Interviewer: The target is a Rap1a immunity protein domain-containing protein from Mesorhizobium: MKMLTTWTAAAVLLACSAQADEPPKPDFGRDCGNYYRQGLDADVSPNKADAYCSCLAGEFARAGLGEDALAFFGRTYSEDLTTFIHEYPKGDAWMEQSFKAEPICKAEIGAAK

The starting binder is a nanobody, numbered sequentially along its chain: EVQLVESGGGLVQAGGSLRLSCAASGFTVSSYDLTWYRQAPGKEREWVAAISSGGSTNYADSVKGRFTISRDNSKNTVYLQMNSLKPEDTAVYYCNVIVQISKISFIMYWGQGTQVTVSS

Predicted complex (target, then binder):
Amino acid sequence: MKMLTTWTAAAVLLACSAQADEPPKPDFGRDCGNYYRQGLDADVSPNKADAYCSCLAGEFARAGLGEDALAFFGRTYSEDLTTFIHEYPKGDAWMEQSFKAEPICKAEIGAAK
Amino acid sequence: EVQLVESGGGLVQAGGSLRLSCAASGFTVSSYDLTWYRQAPGKEREWVAAISSGGSTNYADSVKGRFTISRDNSKNTVYLQMNSLKPEDTAVYYCNVIVQISKISFIMYWGQGTQVTVSS
């Protein structure tokens, strides 16, 4: 005598998946573009923000940096480094790459004037 | 010239305590973010703890509740108090300062490191 009464219990738990508590994922292009469009850097005019951010993403990719590195840099535009650095064990190695990439990309957008 | 000199490492039994010091020169520790990292043999360097210029502290999950980062501005020194030490805490510990060049560009300056060995 086998009872199959457990079938109805499984369907009830699906209703809780409607919660939208998860914050938006970090997005380098969005956060980078939003920052420079505000004119907050003297070397990057607002109308060059997207070109500059695309250049930075390209330089990071060329250096072998993946999505975790892009998320790390995207968050630096809006968050204090010490509040999230523990989520990124390789953050120190990635900072070297941004130091190299920014002068390249600032020259690139200047040359395109 | 920015310099960081770590001290206070040594051999300690599991369950014991050590206090590491990072003596800074060339900058004021209260004006920058300072960080402790560690590297065990054959492993990648691992972030351990940070203290911001504003005094906020953060810790890696593996050390929360056991380690405390602090600073003494009068001595221009940052400390890492390590309690309840485990063999897996065995590593070279490095002090580091993060110097912001732009919104996303930082230079990190490193000390020479101090060895911590925790025997079982």

Where do they meet?

Designer: On a mostly helical surface. The binder's CDR3 loop lies against the target's Tyr35, Tyr77, Leu81, Met95, Phe99 and Glu102, while CDR1, CDR2 and the framework reach the target's Thr82 and His86. Every structure and binding change here comes from a computer prediction, with nothing measured at the bench.

Interviewer: Can I mutate the binder's Ser102 to Asp without losing binding?

Designer: Yes, predicted binding improves, and this becomes the incumbent. In CDR3, serine hydrogen-bonds to the target's Glu102. Aspartate instead forms a salt bridge with the target's Lys106, which apparently outweighs sitting near the target's acidic Asp41 and Glu102. The binder's Arg45 also gains a bridge to the target's Glu96.

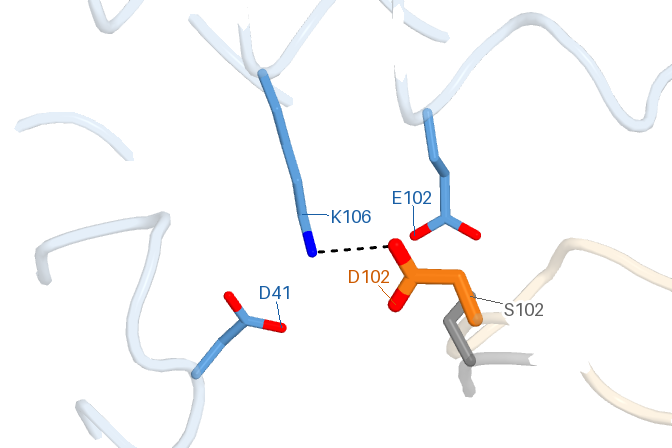
Ser102 to Asp, with the old side chain gray, the new one orange, and the target's Asp41, Glu102 and Lys106 blue. Throughout, dashed lines are the polar contacts of just the one model drawn; some don't hold up in repeat predictions, and the text doesn't count them.

Interviewer: Does Met108 to Glu strengthen or weaken the complex?

Designer: It weakens the modelled complex greatly. This CDR3 methionine rests against the target's Asp92, Met95 and Glu96. Glutamate puts a negative charge beside that aspartate, probably repelling it. The binder shifts, and its Arg45 loses its salt bridges to the target's Asp92 and Glu96.

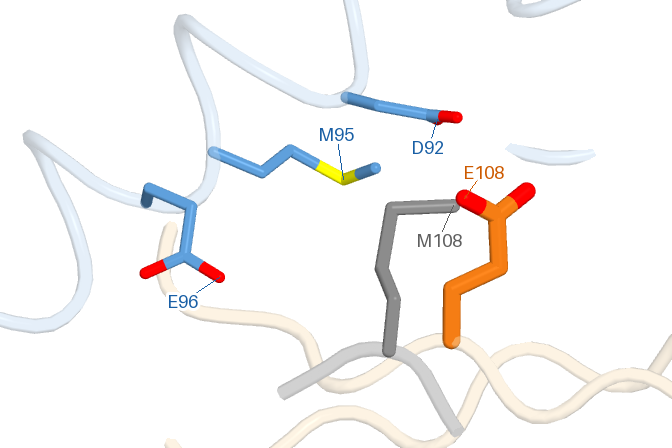
Met108 to Glu, beside the target's Asp92, Met95 and Glu96.

Interviewer: Does Asp102 to Thr enhance binding?

Designer: No, it reduces predicted binding. Threonine hydrogen-bonds to the target's Glu102 and relieves the crowding of negative charges, but that seems a poor exchange for the salt bridge to the target's Lys106.

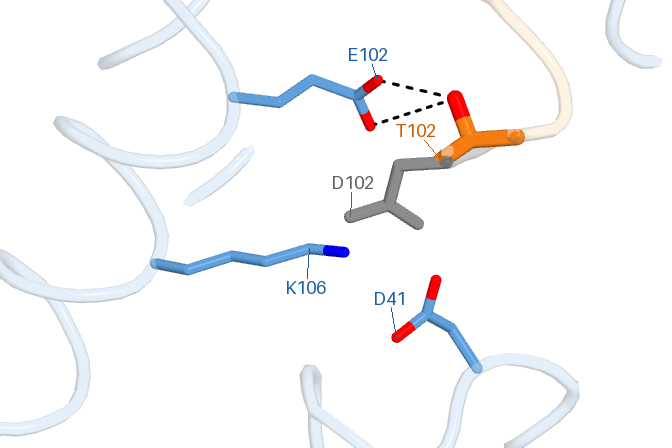
Asp102 to Thr, near the target's Asp41, Glu102 and Lys106.

Interviewer: Is Asp33 to Ala, in CDR1, a gain or a loss?

Designer: A predicted loss. Alanine still touches the target's Thr82 and removes a like charge near the target's Asp80, so the local contacts don't explain it. The binder's Asn58 does lose its hydrogen bond to the backbone of that threonine.

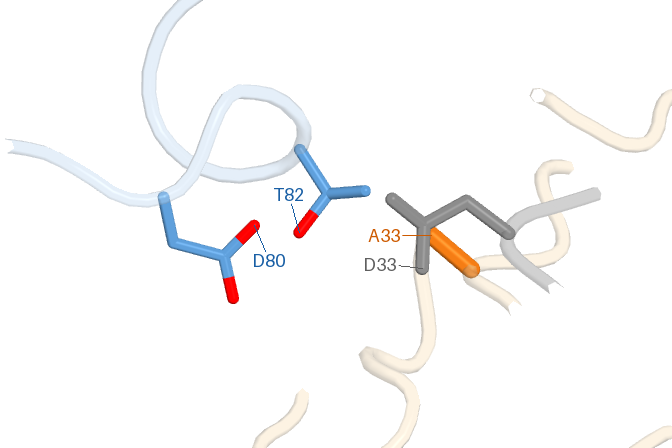
Asp33 to Ala, by the target's Asp80 and Thr82.

Interviewer: Could I order Asp102 to Tyr without worrying about binding?

Designer: No, binding is expected to drop. The ring lies against the target's Phe99, Glu102 and Pro103, but the bridge to the target's Lys106 goes, as do those made by the binder's Arg45. Added surface contact apparently cannot replace the charge pairs.

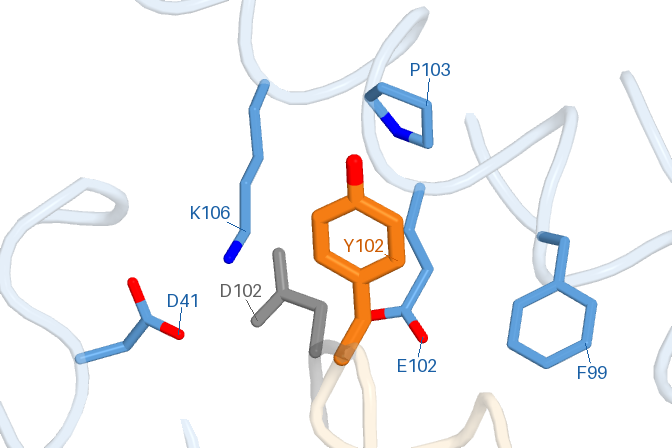
Asp102 to Tyr, among the target's Asp41, Phe99, Glu102, Pro103 and Lys106.

Interviewer: Is the complex stronger or weaker with Phe106 to Val?

Designer: Weaker, by prediction. This CDR3 ring spans the target's Thr76, Leu81 and Met95, whereas valine reaches only the methionine. It is hydrophobic too, but probably too short to cover the patch.

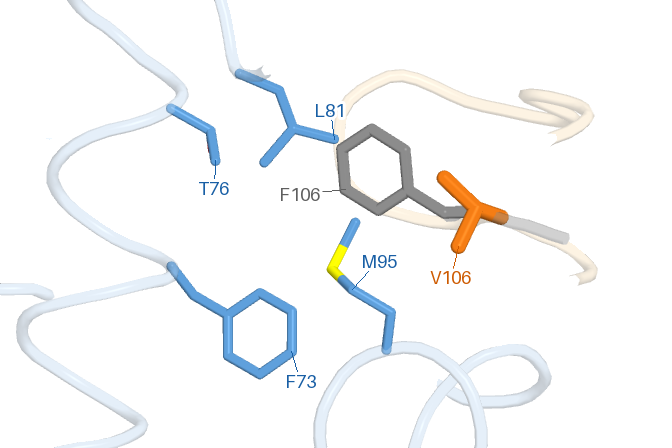
Phe106 to Val, with the target's Phe73, Thr76, Leu81 and Met95.

Interviewer: Does the Asp102 to Val variant bind better?

Designer: No, predicted binding falls sharply. Valine only grazes the target's Tyr35, Tyr36, Asp41 and Glu102. It offers neither a charge for the target's Lys106 nor a hydrogen-bonding group, which likely suits this polar spot poorly.

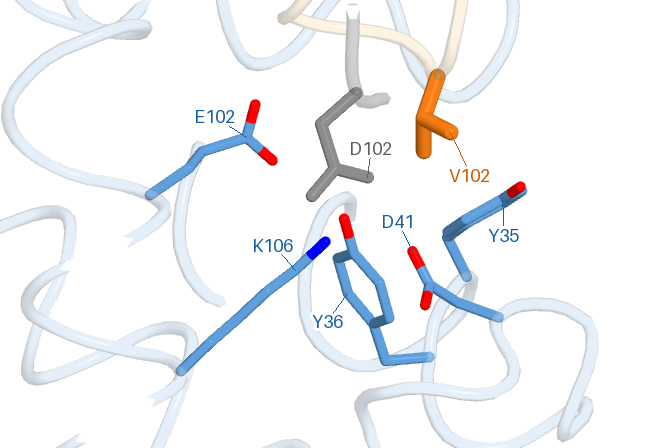
Asp102 to Val, near the target's Tyr35, Tyr36, Asp41, Glu102 and Lys106.

Interviewer: Would you call Ser105 to Ile a gain or a loss?

Designer: Seemingly a loss, going by the prediction. This CDR3 serine touches the target's Phe99 and hydrogen-bonds to the target's Glu102 through both side chain and backbone. Isoleucine contacts those residues and the target's Ser98 but makes neither bond, suggesting the bonds matter more than bulk.

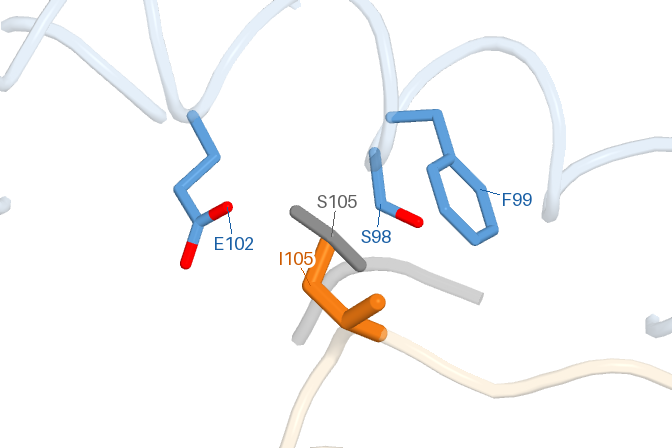
Ser105 to Ile, against the target's Ser98, Phe99 and Glu102.

Interviewer: Can I change Lys103 to Arg without giving up binding?

Designer: Yes, computed binding improves, making this the incumbent. The CDR3 lysine lies against the target's Tyr35 and Tyr77. Arginine keeps that contact and adds hydrogen bonds to the target's Tyr35 and the backbone of its Thr76 and Tyr77. Its flat guanidinium group, rich in hydrogen-bond donors, plausibly explains the gain.

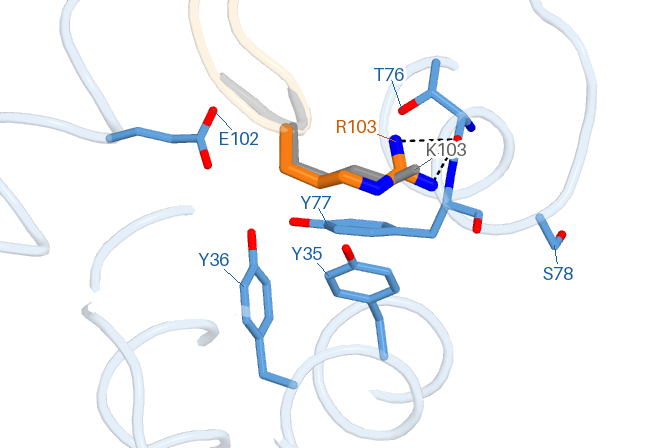
Lys103 to Arg, among the target's Tyr35, Tyr36, Thr76, Tyr77, Ser78 and Glu102.

Interviewer: Does Phe106 to Tyr strengthen or weaken things?

Designer: Neither, in the prediction, so the incumbent stays. Phenylalanine now contacts the target's Phe73 and Met95, while tyrosine contacts its Leu81 and Met95. Either ring seems to serve, and the hydroxyl finds no hydrogen-bond partner on the target.

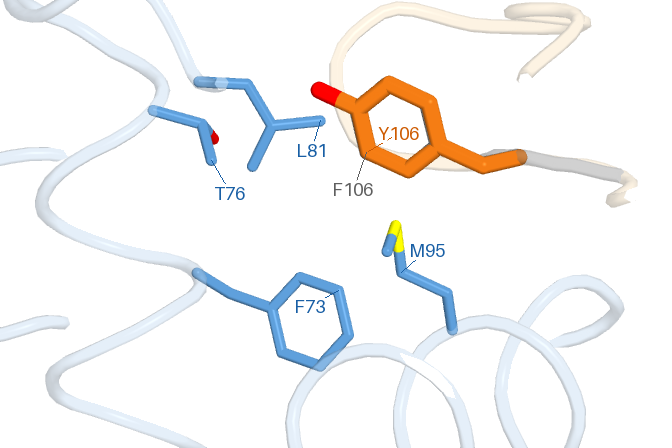
Phe106 to Tyr, with the target's Phe73, Thr76, Leu81 and Met95.

Interviewer: Does Ile104 to Thr enhance binding?

Designer: No, it cuts predicted binding severely. This CDR3 isoleucine nestles among the target's Phe28, Phe60 and Tyr77. Smaller, polar threonine loses both phenylalanines, and a new hydrogen bond to the target's Glu102 apparently cannot repay that hydrophobic contact.

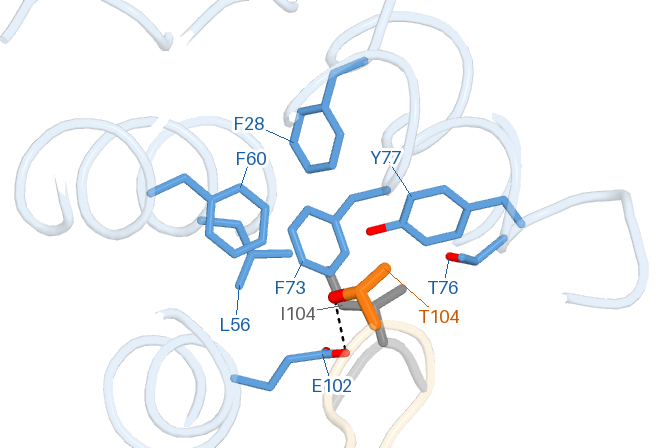
Ile104 to Thr, amid the target's Phe28, Leu56, Phe60, Phe73, Thr76, Tyr77 and Glu102.

Interviewer: In your view, is Arg103 to His a gain or a loss?

Designer: A computed loss. Histidine keeps contact with the target's Tyr35 and Tyr77, including the hydrogen bond to the former. But the shorter side chain gives up arginine's bonds to the target's backbone at Thr76 and Tyr77, which may be the cost.

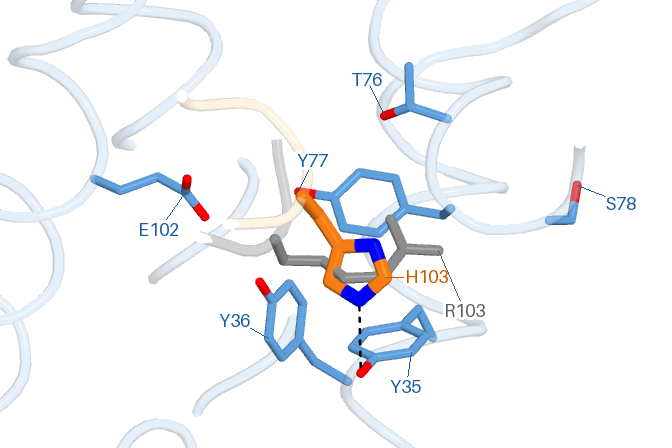
Arg103 to His, among the target's Tyr35, Tyr36, Thr76, Tyr77, Ser78 and Glu102.

Interviewer: Can I swap Asp33 to Gly and keep binding?

Designer: No, modelled binding drops. Glycine hardly reaches the target's Thr82, and the binder's Trp47 loses contact with the target's Ile85. Since alanine keeps the threonine contact and also falls short, losing it cannot be the whole explanation.

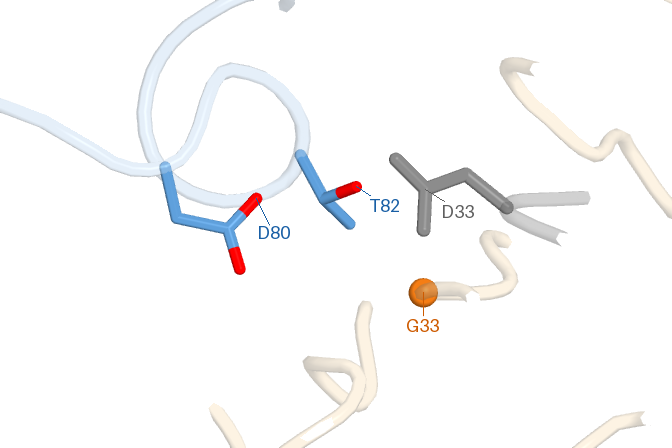
Asp33 to Gly, by the target's Asp80 and Thr82.

Interviewer: Does reverting Asp102 to Ser strengthen or weaken the complex?

Designer: It weakens the predicted complex greatly. Serine regains its hydrogen bond to the target's Glu102 but gives up the bridge to the target's Lys106. Even with the binder's Arg103 present, that charge pair appears important.

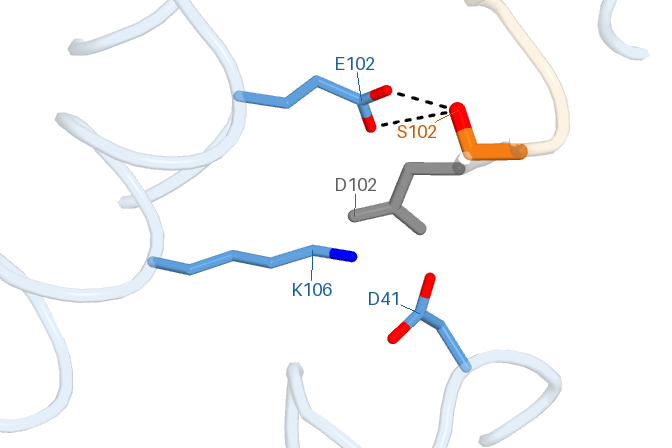
Asp102 to Ser, near the target's Asp41, Glu102 and Lys106.

Interviewer: Does Phe106 to Val enhance binding now that the binder carries Arg103?

Designer: No, the predicted result is far worse. The ring's contacts with the target's Phe73 and Met95 give way to a complex that cannot be modelled reliably. The direction matches the earlier valine round, but there are no trustworthy contacts to explain the larger drop.

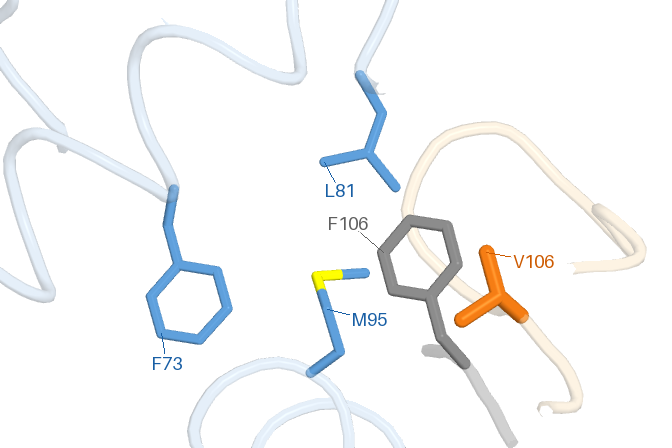
Phe106 to Val, with the target's Phe73, Leu81 and Met95.

Interviewer: Is Arg103 to Glu a gain or a loss?

Designer: A large predicted loss, with no dependable placement of the binder. Glutamate cannot donate arginine's hydrogen bonds to the target's backbone, and it adds negative charge to an already acidic neighborhood, though both reasons are inferences.

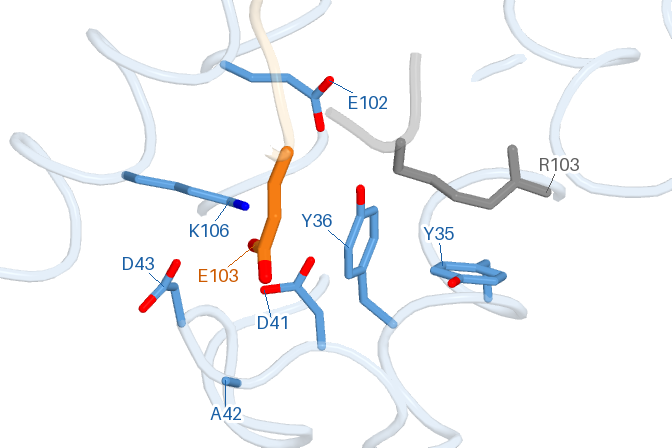
Arg103 to Glu, overlaid on the earlier design's pose, with the target's Tyr35, Tyr36, Asp41, Ala42, Asp43, Glu102 and Lys106.

Interviewer: Could I order Phe106 to Met without sacrificing binding?

Designer: No, binding is expected to fall steeply, and the binder's position is again uncertain. Methionine is long and hydrophobic but flexible. With tyrosine tolerated and valine not, the patch around the target's Phe73 and Met95 seems to favor an aromatic ring.

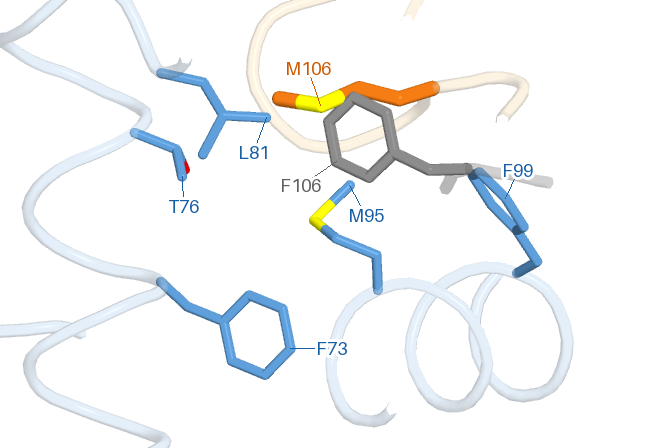
Phe106 to Met, with the target's Phe73, Thr76, Leu81, Met95 and Phe99.

Interviewer: Does Gln100 to Arg strengthen or weaken the complex?

Designer: It strengthens the modelled complex and becomes the incumbent. This CDR3 glutamine has no consistent target contact, and arginine merely brushes the target's Thr76, so contacts don't explain the gain. Positive charge might suit this acidic surface, but that is conjecture.

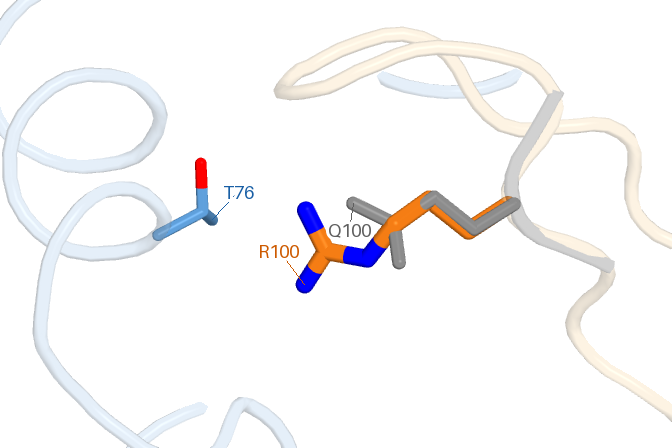
Gln100 to Arg, near the target's Thr76.

Interviewer: Which design comes out best overall?

Designer: The one combining Ser102 to Asp, Lys103 to Arg and Gln100 to Arg. It is predicted to bind far better than the start, with a confidently modelled interface: EVQLVESGGGLVQAGGSLRLSCAASGFTVSSYDLTWYRQAPGKEREWVAAISSGGSTNYADSVKGRFTISRDNSKNTVYLQMNSLKPEDTAVYYCNVIVRIDRISFIMYWGQGTQVTVSS

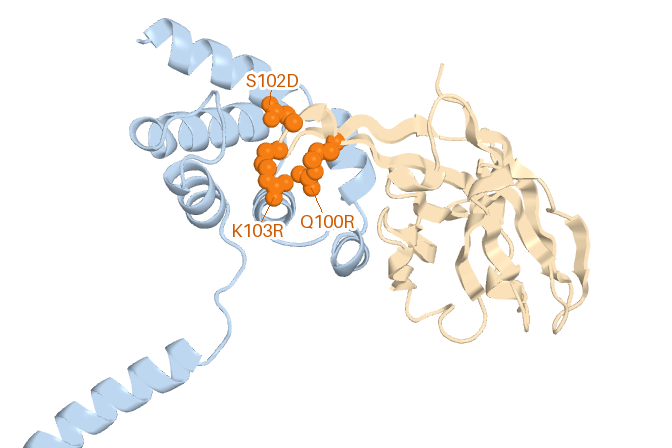
The final complex, with the target pale blue, the binder pale orange, and side chains that differ from the start as orange spheres.

Interviewer: What does this target want from a binder?

Designer: The predictions favor a CDR3 with hydrophobic anchors and well-placed polar groups. The binder's Ile104 sits among the target's Phe28, Phe60 and Tyr77, and an aromatic ring at binder position 106, phenylalanine or tyrosine, covers the target's Met95. Alongside them, the binder's Asp102 pairs with the target's Lys106, its Arg103 bonds to the backbone of the target's Thr76 and Tyr77, and its Ser105 bonds to the target's Glu102.

Further out, the binder's Met108 and framework Arg45 meet the target's Asp92 and Glu96. The predictions also prefer aspartate at binder position 33 and arginine at 100, for less clear reasons.

On the binder, they argue against acidic side chains at 103 or 108, uncharged replacements at 102, a smaller polar residue at 104, hydrophobic bulk at 105, and losing the ring at 106.